A phenylalanine at the end of a helix, just where the chain turns into a loop, is the landmark of this site on the TadE-like protein from Posidoniimonas corsicana. The binder is a nanobody, numbered sequentially along its chain. Because the structures and outcomes here are model predictions, experiments might show different effects on binding.

Target sequence: MLLVVFALLDLGVAAVRDNTLSKAGRQVAREAVMSSRFAPAGVPSWGPATYSGVLDDGQIAPLVAGTPLPLLSADEVAVTVEWIDGDNAPGDRVRVTLAYDHAPLLGSLLPWGQTALRSETTMCITH

Starting nanobody: QVQLVETGGGLVQAGGSLRLSCVASGGTSNILAIGWFRQAPGKERDFVAGIIIIFGLIYYQDSVKGRFTISRDNAKNTVYLQMNSLKPEDTAVYYCKANVRGGYYSDEVYDVWGRGTLVTVSS

The two are predicted to dock like this:
């Protein structure tokens, strides 16, 4: 009885965290697409194909300030942004990955350890 | 509303150097990307260099790679273009441009342009 209740609570927290990652990921992806419009289409690749950081990065934090982050610490959410096709041409893709290591709230009482929660969003660049 | 003011243009001999400044004001937190374009007489406005603010990614047009360096001073809301090894072909009016978001939840992006500053490179 008691372990089932704790397991359900833990699954509920993981589900909330997973949904929150998806919402934040979409917001970051919109920003990446909008920023890709600065130069004319077909400008050579945007330097490195990948950005890596955390959601609490001072440059990214304002993007998600209007997005509630229940049960998450932004400084523990890893962010990766990739220009998969290497340029800003229309129809080329931006992929955003958010990752969070979910530790069970009652970890010593549950049979599973840390679970990697991951959200991936891909958007096409438009001009 | 975002406003951009360029300074630093002038006359310089071929092989010389010049540093342009672009000071941004008014809602600078909404700037997605900022950089430089140029327009030579009788030609279209052409991309030179840009910074994607949120990711810190920097891009150059191939013709200026290795000669021009773009940088940003966040404290002063100023973007610089250091132009080295200048050629007569670099003669143009240089414009600062910013992409500005309409809001954090909006897909709208609009362009803001400065007035331009003339750079003349003599033989």
């Amino acid at each position: 009885m008691l372990l089932v209740v704790f397991a359900l609570l833990d699954l509920g927290v993981a589900a909330v965290r997973d949904n929150t990652l998806s919402k934040a990921g979409r917001q970051v992806a919109r920003e990446a697409v909008m920023s890709s419009r600065f130069a004319p289409a077909g400008v050579p690749s945007w330097g490195p194909a990948t950005y890596s950081g955390v959601l609490d990065d001072g440059q990214i934090a304002p993007l998600v300030a209007g997005t509630p982050l229940p049960l998450l610490s932004a400084d523990e959410v890893a962010v990766t942004v990739e220009w998969i096709d290497g340029d800003n041409a229309p129809g080329d893709r931006v992929r955003v990955t958010l990752a969070y290591d979910h530790a069970p709230l009652l970890g010593s009482l549950l049979p599973w350890g840390q679970t990697a929660l991951r959200s991936e969003t891909t958007m096409c660049i438009t001009h | 509303q975002v406003q951009l003011v360029e300074t630093g243009g002038g006359l310089v001999q071929a092989g010389g150097s010049l540093r342009l400044s672009c000071v941004a004001s008014g809602g600078t937190s909404n700037i997605l990307a900022i950089g430089w374009f140029r327009q030579a007489p009788g030609k279209e406005r052409d991309f030179v260099a840009g910074i994607i603010i949120i990711f810190g990614l920097i891009y150059y047009q191939d013709s200026v790679k290795g000669r021009f360096t773009i940088s940003r001073d966040n404290a002063k809301n100023t973007v610089y273009l250091q132009m080295n090894s200048l050629k007569p072909e670099d003669t143009a009016v240089y414009y600062c441009k910013a992409n500005v978001r309409g809001g954090y939840y909006s897909d709208e992006v609009y362009d803001v342009w400065g007035r331009g500053t003339l750079v003349t490179v003599s033989s």

That phenylalanine, target F38, lies among binder residues A33, F37, F47, K97 and N99. The nanobody's CDR2 covers a largely hydrophobic surface that includes target W46, Y51 and W83, while CDR3 forms salt bridges with target R30 and E31. Each variant is compared with the parent, the best design so far.

The first variant is A33W/N99Y. Binder A33 in CDR1 and N99 in CDR3 both rest against target F38, and N99 also hydrogen-bonds to its backbone. The variant ranks far worse, and the model cannot place it reliably. Adding two large rings probably crowds the space around F38, though their effects cannot be separated.

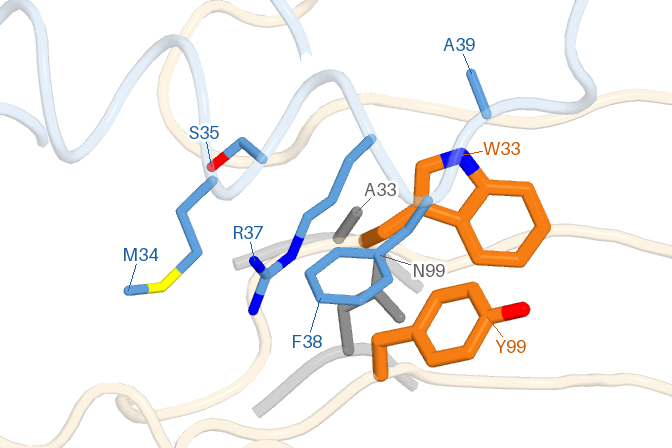
A33W/N99Y near target M34, S35, R37, F38 and A39, with old side chains gray, new ones orange and target residues blue. Dashes in these pictures mark polar contacts in a single prediction; a bond that most other predictions lack is treated as absent in the text.

A98P changes a CDR3 residue that only grazes target F38. The result is a much poorer predicted binder with no dependable pose. Proline restricts the backbone and lacks an amide hydrogen, so it may distort the stretch that presents binder K97 and N99.

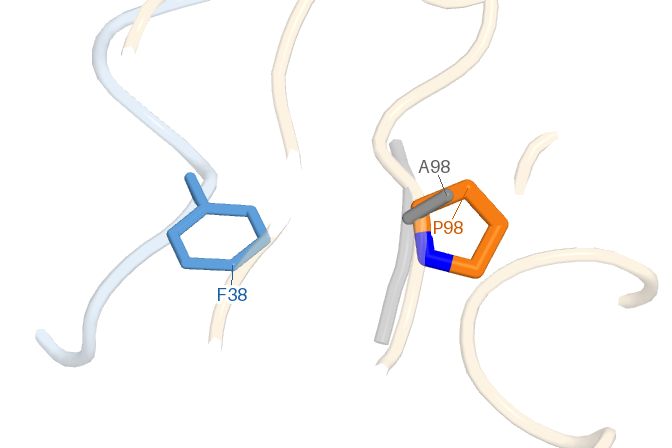
A98P beside target F38, with the variant laid onto the parent's pose.

N99W/S106F replaces the asparagine bonded to the target F38 backbone and a CDR3 serine that brushes target M34. By the model, this variant is far less likely to bind. Its position is uncertain, but excess bulk at either site is a plausible cause.

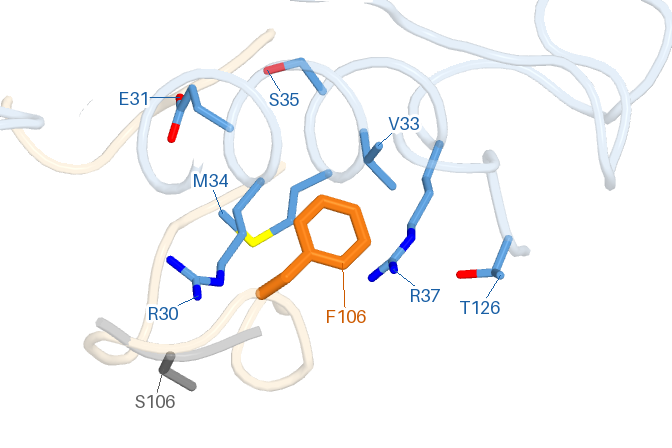
S106F, overlaid on the parent's pose, near target R30, E31, M34 and R37.

In CDR2, L57W/Y59K alters a leucine lying against target P48 and W83, and a tyrosine that covers target S45, W46 and G47 and hydrogen-bonds to the W46 backbone. The pair is expected to reduce affinity, and no clear binding mode emerges. Tryptophan may be too large, or lysine's charge may suit this uncharged patch poorly.

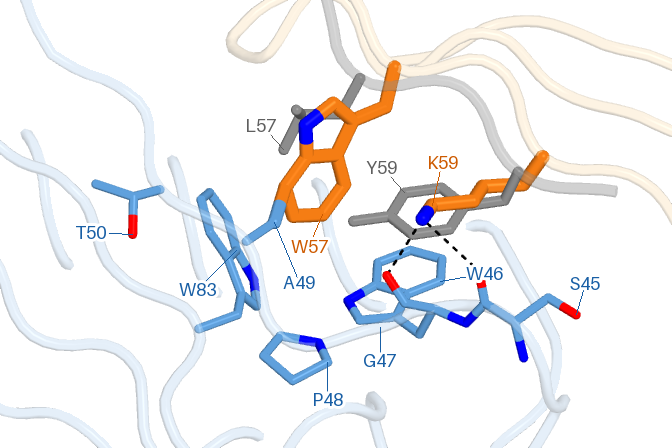
L57W/Y59K with target S45, W46, G47, P48 and W83.

I53L swaps one isomer for another at a CDR2 position that scarcely reaches target Q59. The ranking is essentially unchanged, so the parent stays. Leucine makes the same marginal contact, while binder I54 loses its packing on target E31. A peripheral side chain seems to have little to gain from so modest a change.

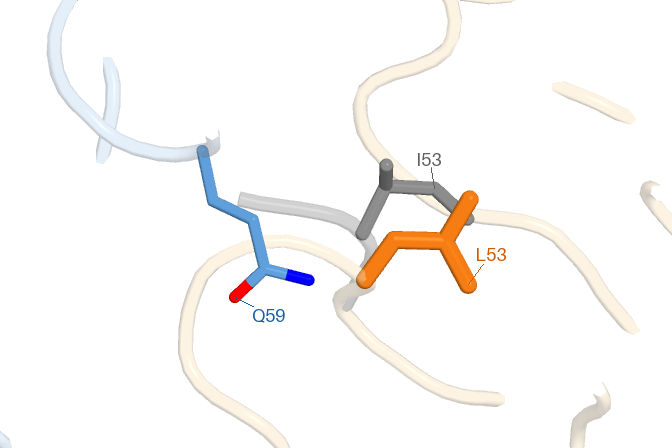
I53L next to target Q59.

L57I/Y104R combines a change at the leucine on target P48 and W83 with one at a CDR3 tyrosine that skims target Q27 and L63. It ranks about level with the parent and is not carried forward. Binder I57 keeps W83 and trades P48 for A49, R104 finds no lasting partner, and N99 loses its hydrogen bond to target F38. Position 57 appears to accept another aliphatic residue of the same size.

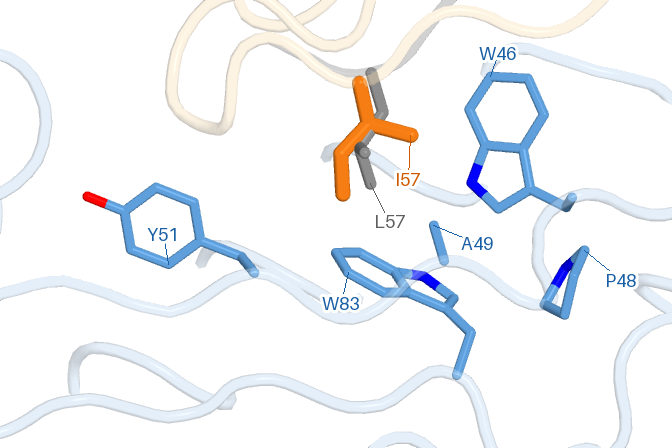
L57I among target W46, P48, A49, Y51 and W83.

I53A/L57F shortens the side chain near target Q59 and puts a ring in place of the leucine on target P48 and W83. This is a poorer predicted binder, without a trustworthy pose. Both variants with an aromatic residue at 57 lose ground, suggesting limited room, but each includes another substitution that could be responsible.

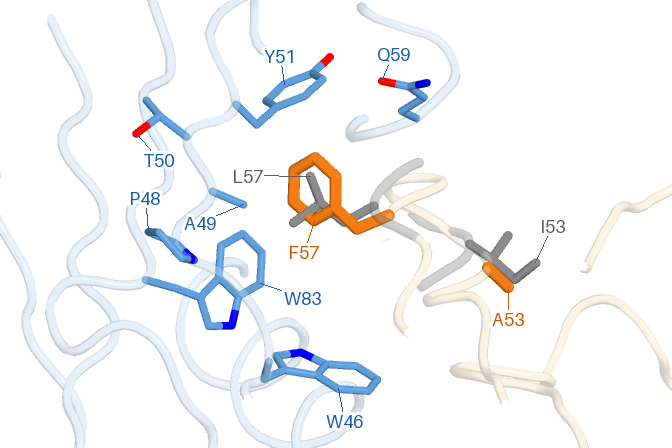
I53A/L57F near target P48, A49, Q59 and W83.

L32I/I34P falls in CDR1, where L32 sits against target E31, M34 and S35, and I34 makes only glancing contact with target F38. Predicted affinity drops sharply, and the model settles on no arrangement. Proline may disrupt the backbone beside binder A33, although isoleucine's different branching could also spoil the fit against the helix.

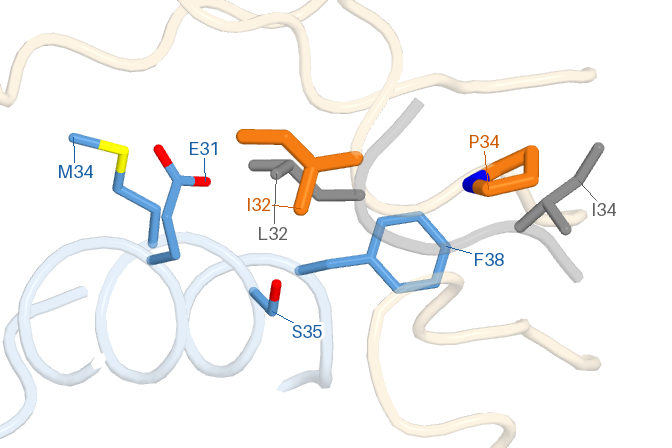
L32I/I34P with target E31, M34, S35 and F38.

N99W/Y104R again changes the asparagine at target F38, along with the tyrosine at the edge of target Q27 and L63. The variant ranks far worse and cannot be positioned with confidence. Since Y104R was tolerated alongside L57I, and N99W has now appeared in two heavy losses, tryptophan is the likelier cause.

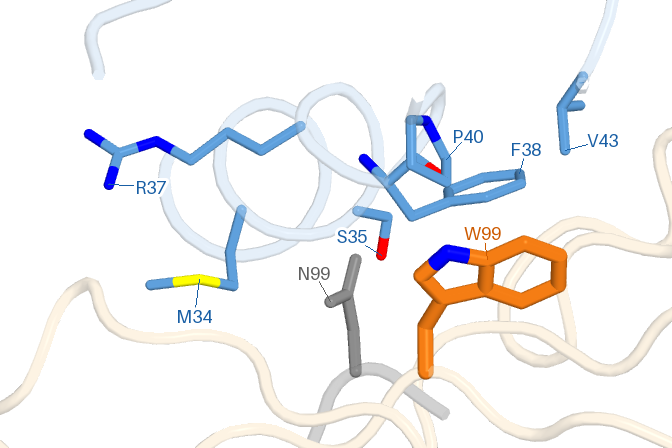
N99W near target M34, S35, R37, F38 and P40.

I54T/Y105H replaces a CDR2 isoleucine that contacts target E31 and L63, and a CDR3 tyrosine that just reaches target G66. It ranks better and becomes the parent. Binder T54 keeps both contacts and adds a hydrogen bond to E31, F55 now also packs against E31, and H105 lightly touches target R30. Threonine retains isoleucine's branching while offering the carboxylate a hydroxyl, a reasonable explanation even though neither substitution is tested alone.

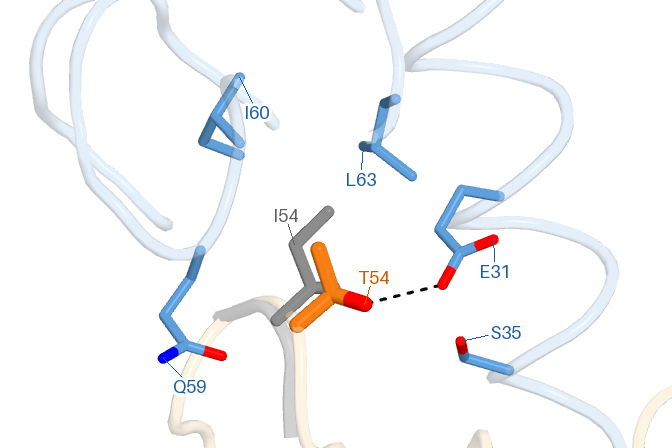
I54T with target E31, S35, Q59, I60 and L63.

N99D turns the amide at the target F38 backbone into a carboxylate. The substitution is expected to reduce affinity greatly, and it leaves the pose unresolved. Size hardly changes, so chemistry is the likely problem: aspartate cannot ordinarily donate a hydrogen bond, and its charge would be unwelcome near the backbone carbonyls at the end of a helix.

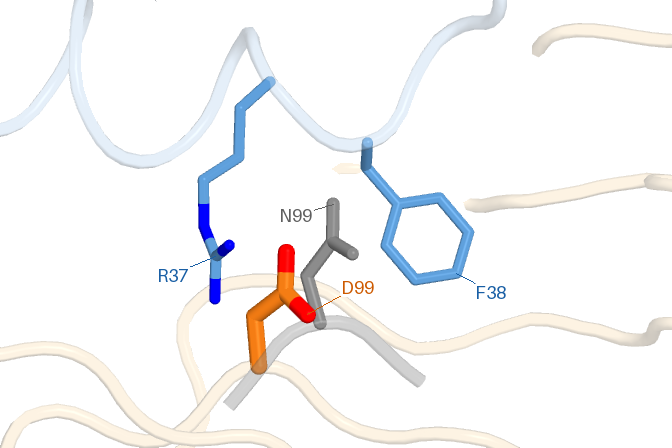
N99D beside target R37 and F38.

R101M changes the CDR3 arginine that forms a salt bridge with target E31. The model finds binding much less likely and offers no firm placement. Methionine is long and flexible but uncharged, so this single substitution suggests that the charge pairing matters.

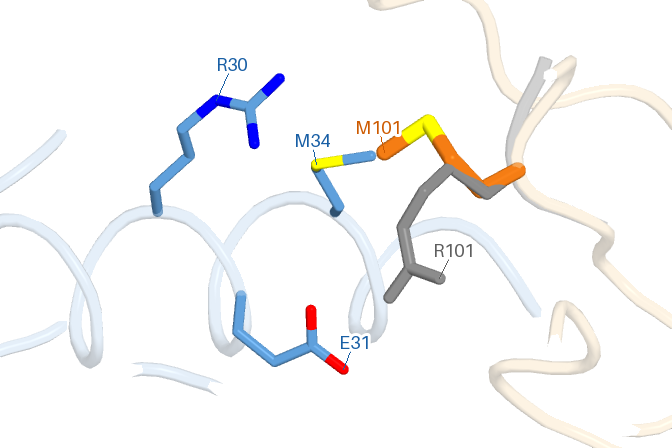
R101M, superimposed on the parent's pose, near target R30, E31 and M34.

I52M alters a CDR2 isoleucine nestled against target S35 and W46. The variant is a better predicted binder and takes over as parent. Methionine keeps those contacts and extends to target S36 and W83. Its unbranched, flexible chain probably fills space between the helix and the tryptophans that isoleucine cannot reach.

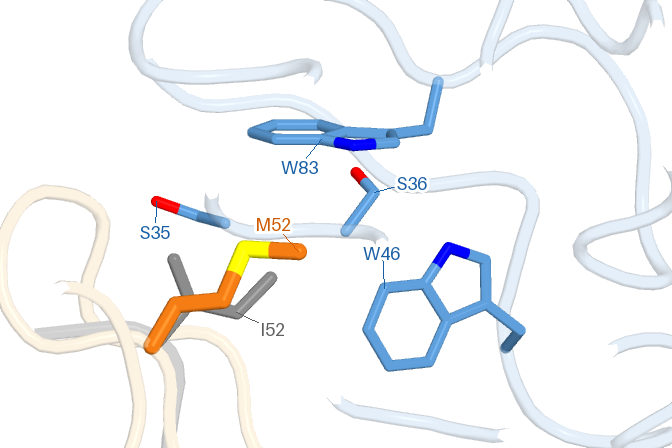
I52M among target S35, S36, W46 and W83.

Y59L/N99H changes the tyrosine that lies on target S45 and W46 and bonds to the W46 backbone, together with the asparagine, which in this parent only packs against target F38. The pair is expected to enhance affinity and is carried forward. Binder L59 gives up the hydrogen bond but packs along target P44, S45 and W46. H99 contacts target R37 and F38 and hydrogen-bonds to the backbone of both. Elsewhere, binder L57 gains target W46 and binder F47 loses target A39. Histidine can donate hydrogen bonds, unlike aspartate, and is smaller than tyrosine or tryptophan, which may explain its fit. The gain could still come from either substitution.

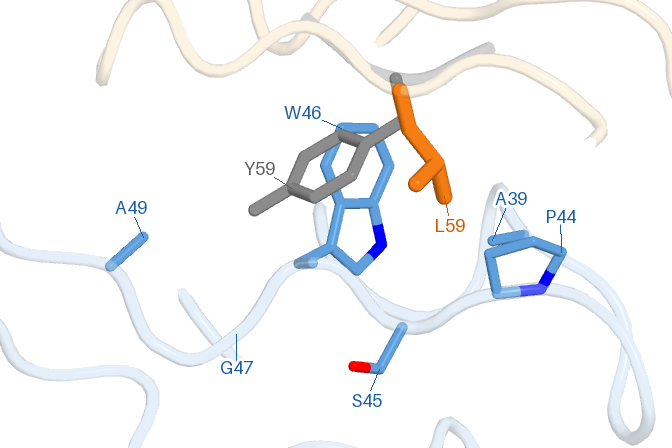
Y59L along target P44, S45, W46 and G47.

G35V/M52Y enlarges a CDR1 glycine at the fringe of target F38 and replaces the methionine against target S35, S36, W46 and W83. It ranks far worse, with no reliable complex. A rigid ring may not fit where methionine does, and valine may intrude on the space around F38.

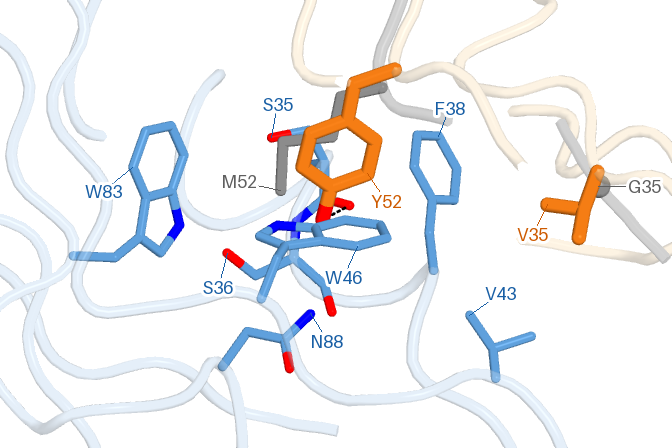
G35V/M52Y near target S35, S36, F38, W46 and W83.

The best design overall carries I52M/I54T/Y59L/N99H/Y105H. It ranks far better than the starting nanobody, and the model is confident of its interface.

Final nanobody: QVQLVETGGGLVQAGGSLRLSCVASGGTSNILAIGWFRQAPGKERDFVAGIMITFGLILYQDSVKGRFTISRDNAKNTVYLQMNSLKPEDTAVYYCKAHVRGGYHSDEVYDVWGRGTLVTVSS

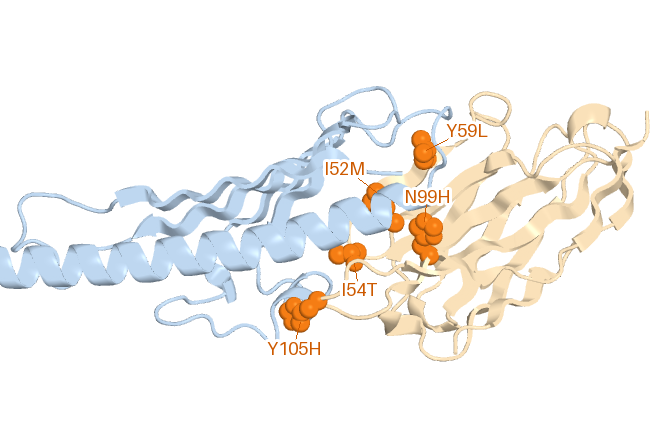
The final complex, with the target pale blue, the binder pale orange and the side chains that differ from the start as orange spheres.

The predictions favor a binder that surrounds target F38 closely, with a small residue at 33, the framework phenylalanines at 37 and 47, and a compact hydrogen-bond donor such as histidine at 99. Around target W46 and W83, they favor flexible methionine at 52 and aliphatic side chains at 57 and 59. Binder F55, never varied, spreads across the hydrophobic surface that includes target V28, Y51, V81 and W83. On the charged face of the helix, target E31 is best served by arginine at 101, probably helped by a hydroxyl at 54, while target R30 pairs with binder D107.

The clearest things to avoid are a negative charge at 99, loss of the positive charge at 101, and proline at 98. Proline at 34 and large rings at 33, 52, 57, 99 or 106 also look unfavorable, though that evidence comes only from paired substitutions.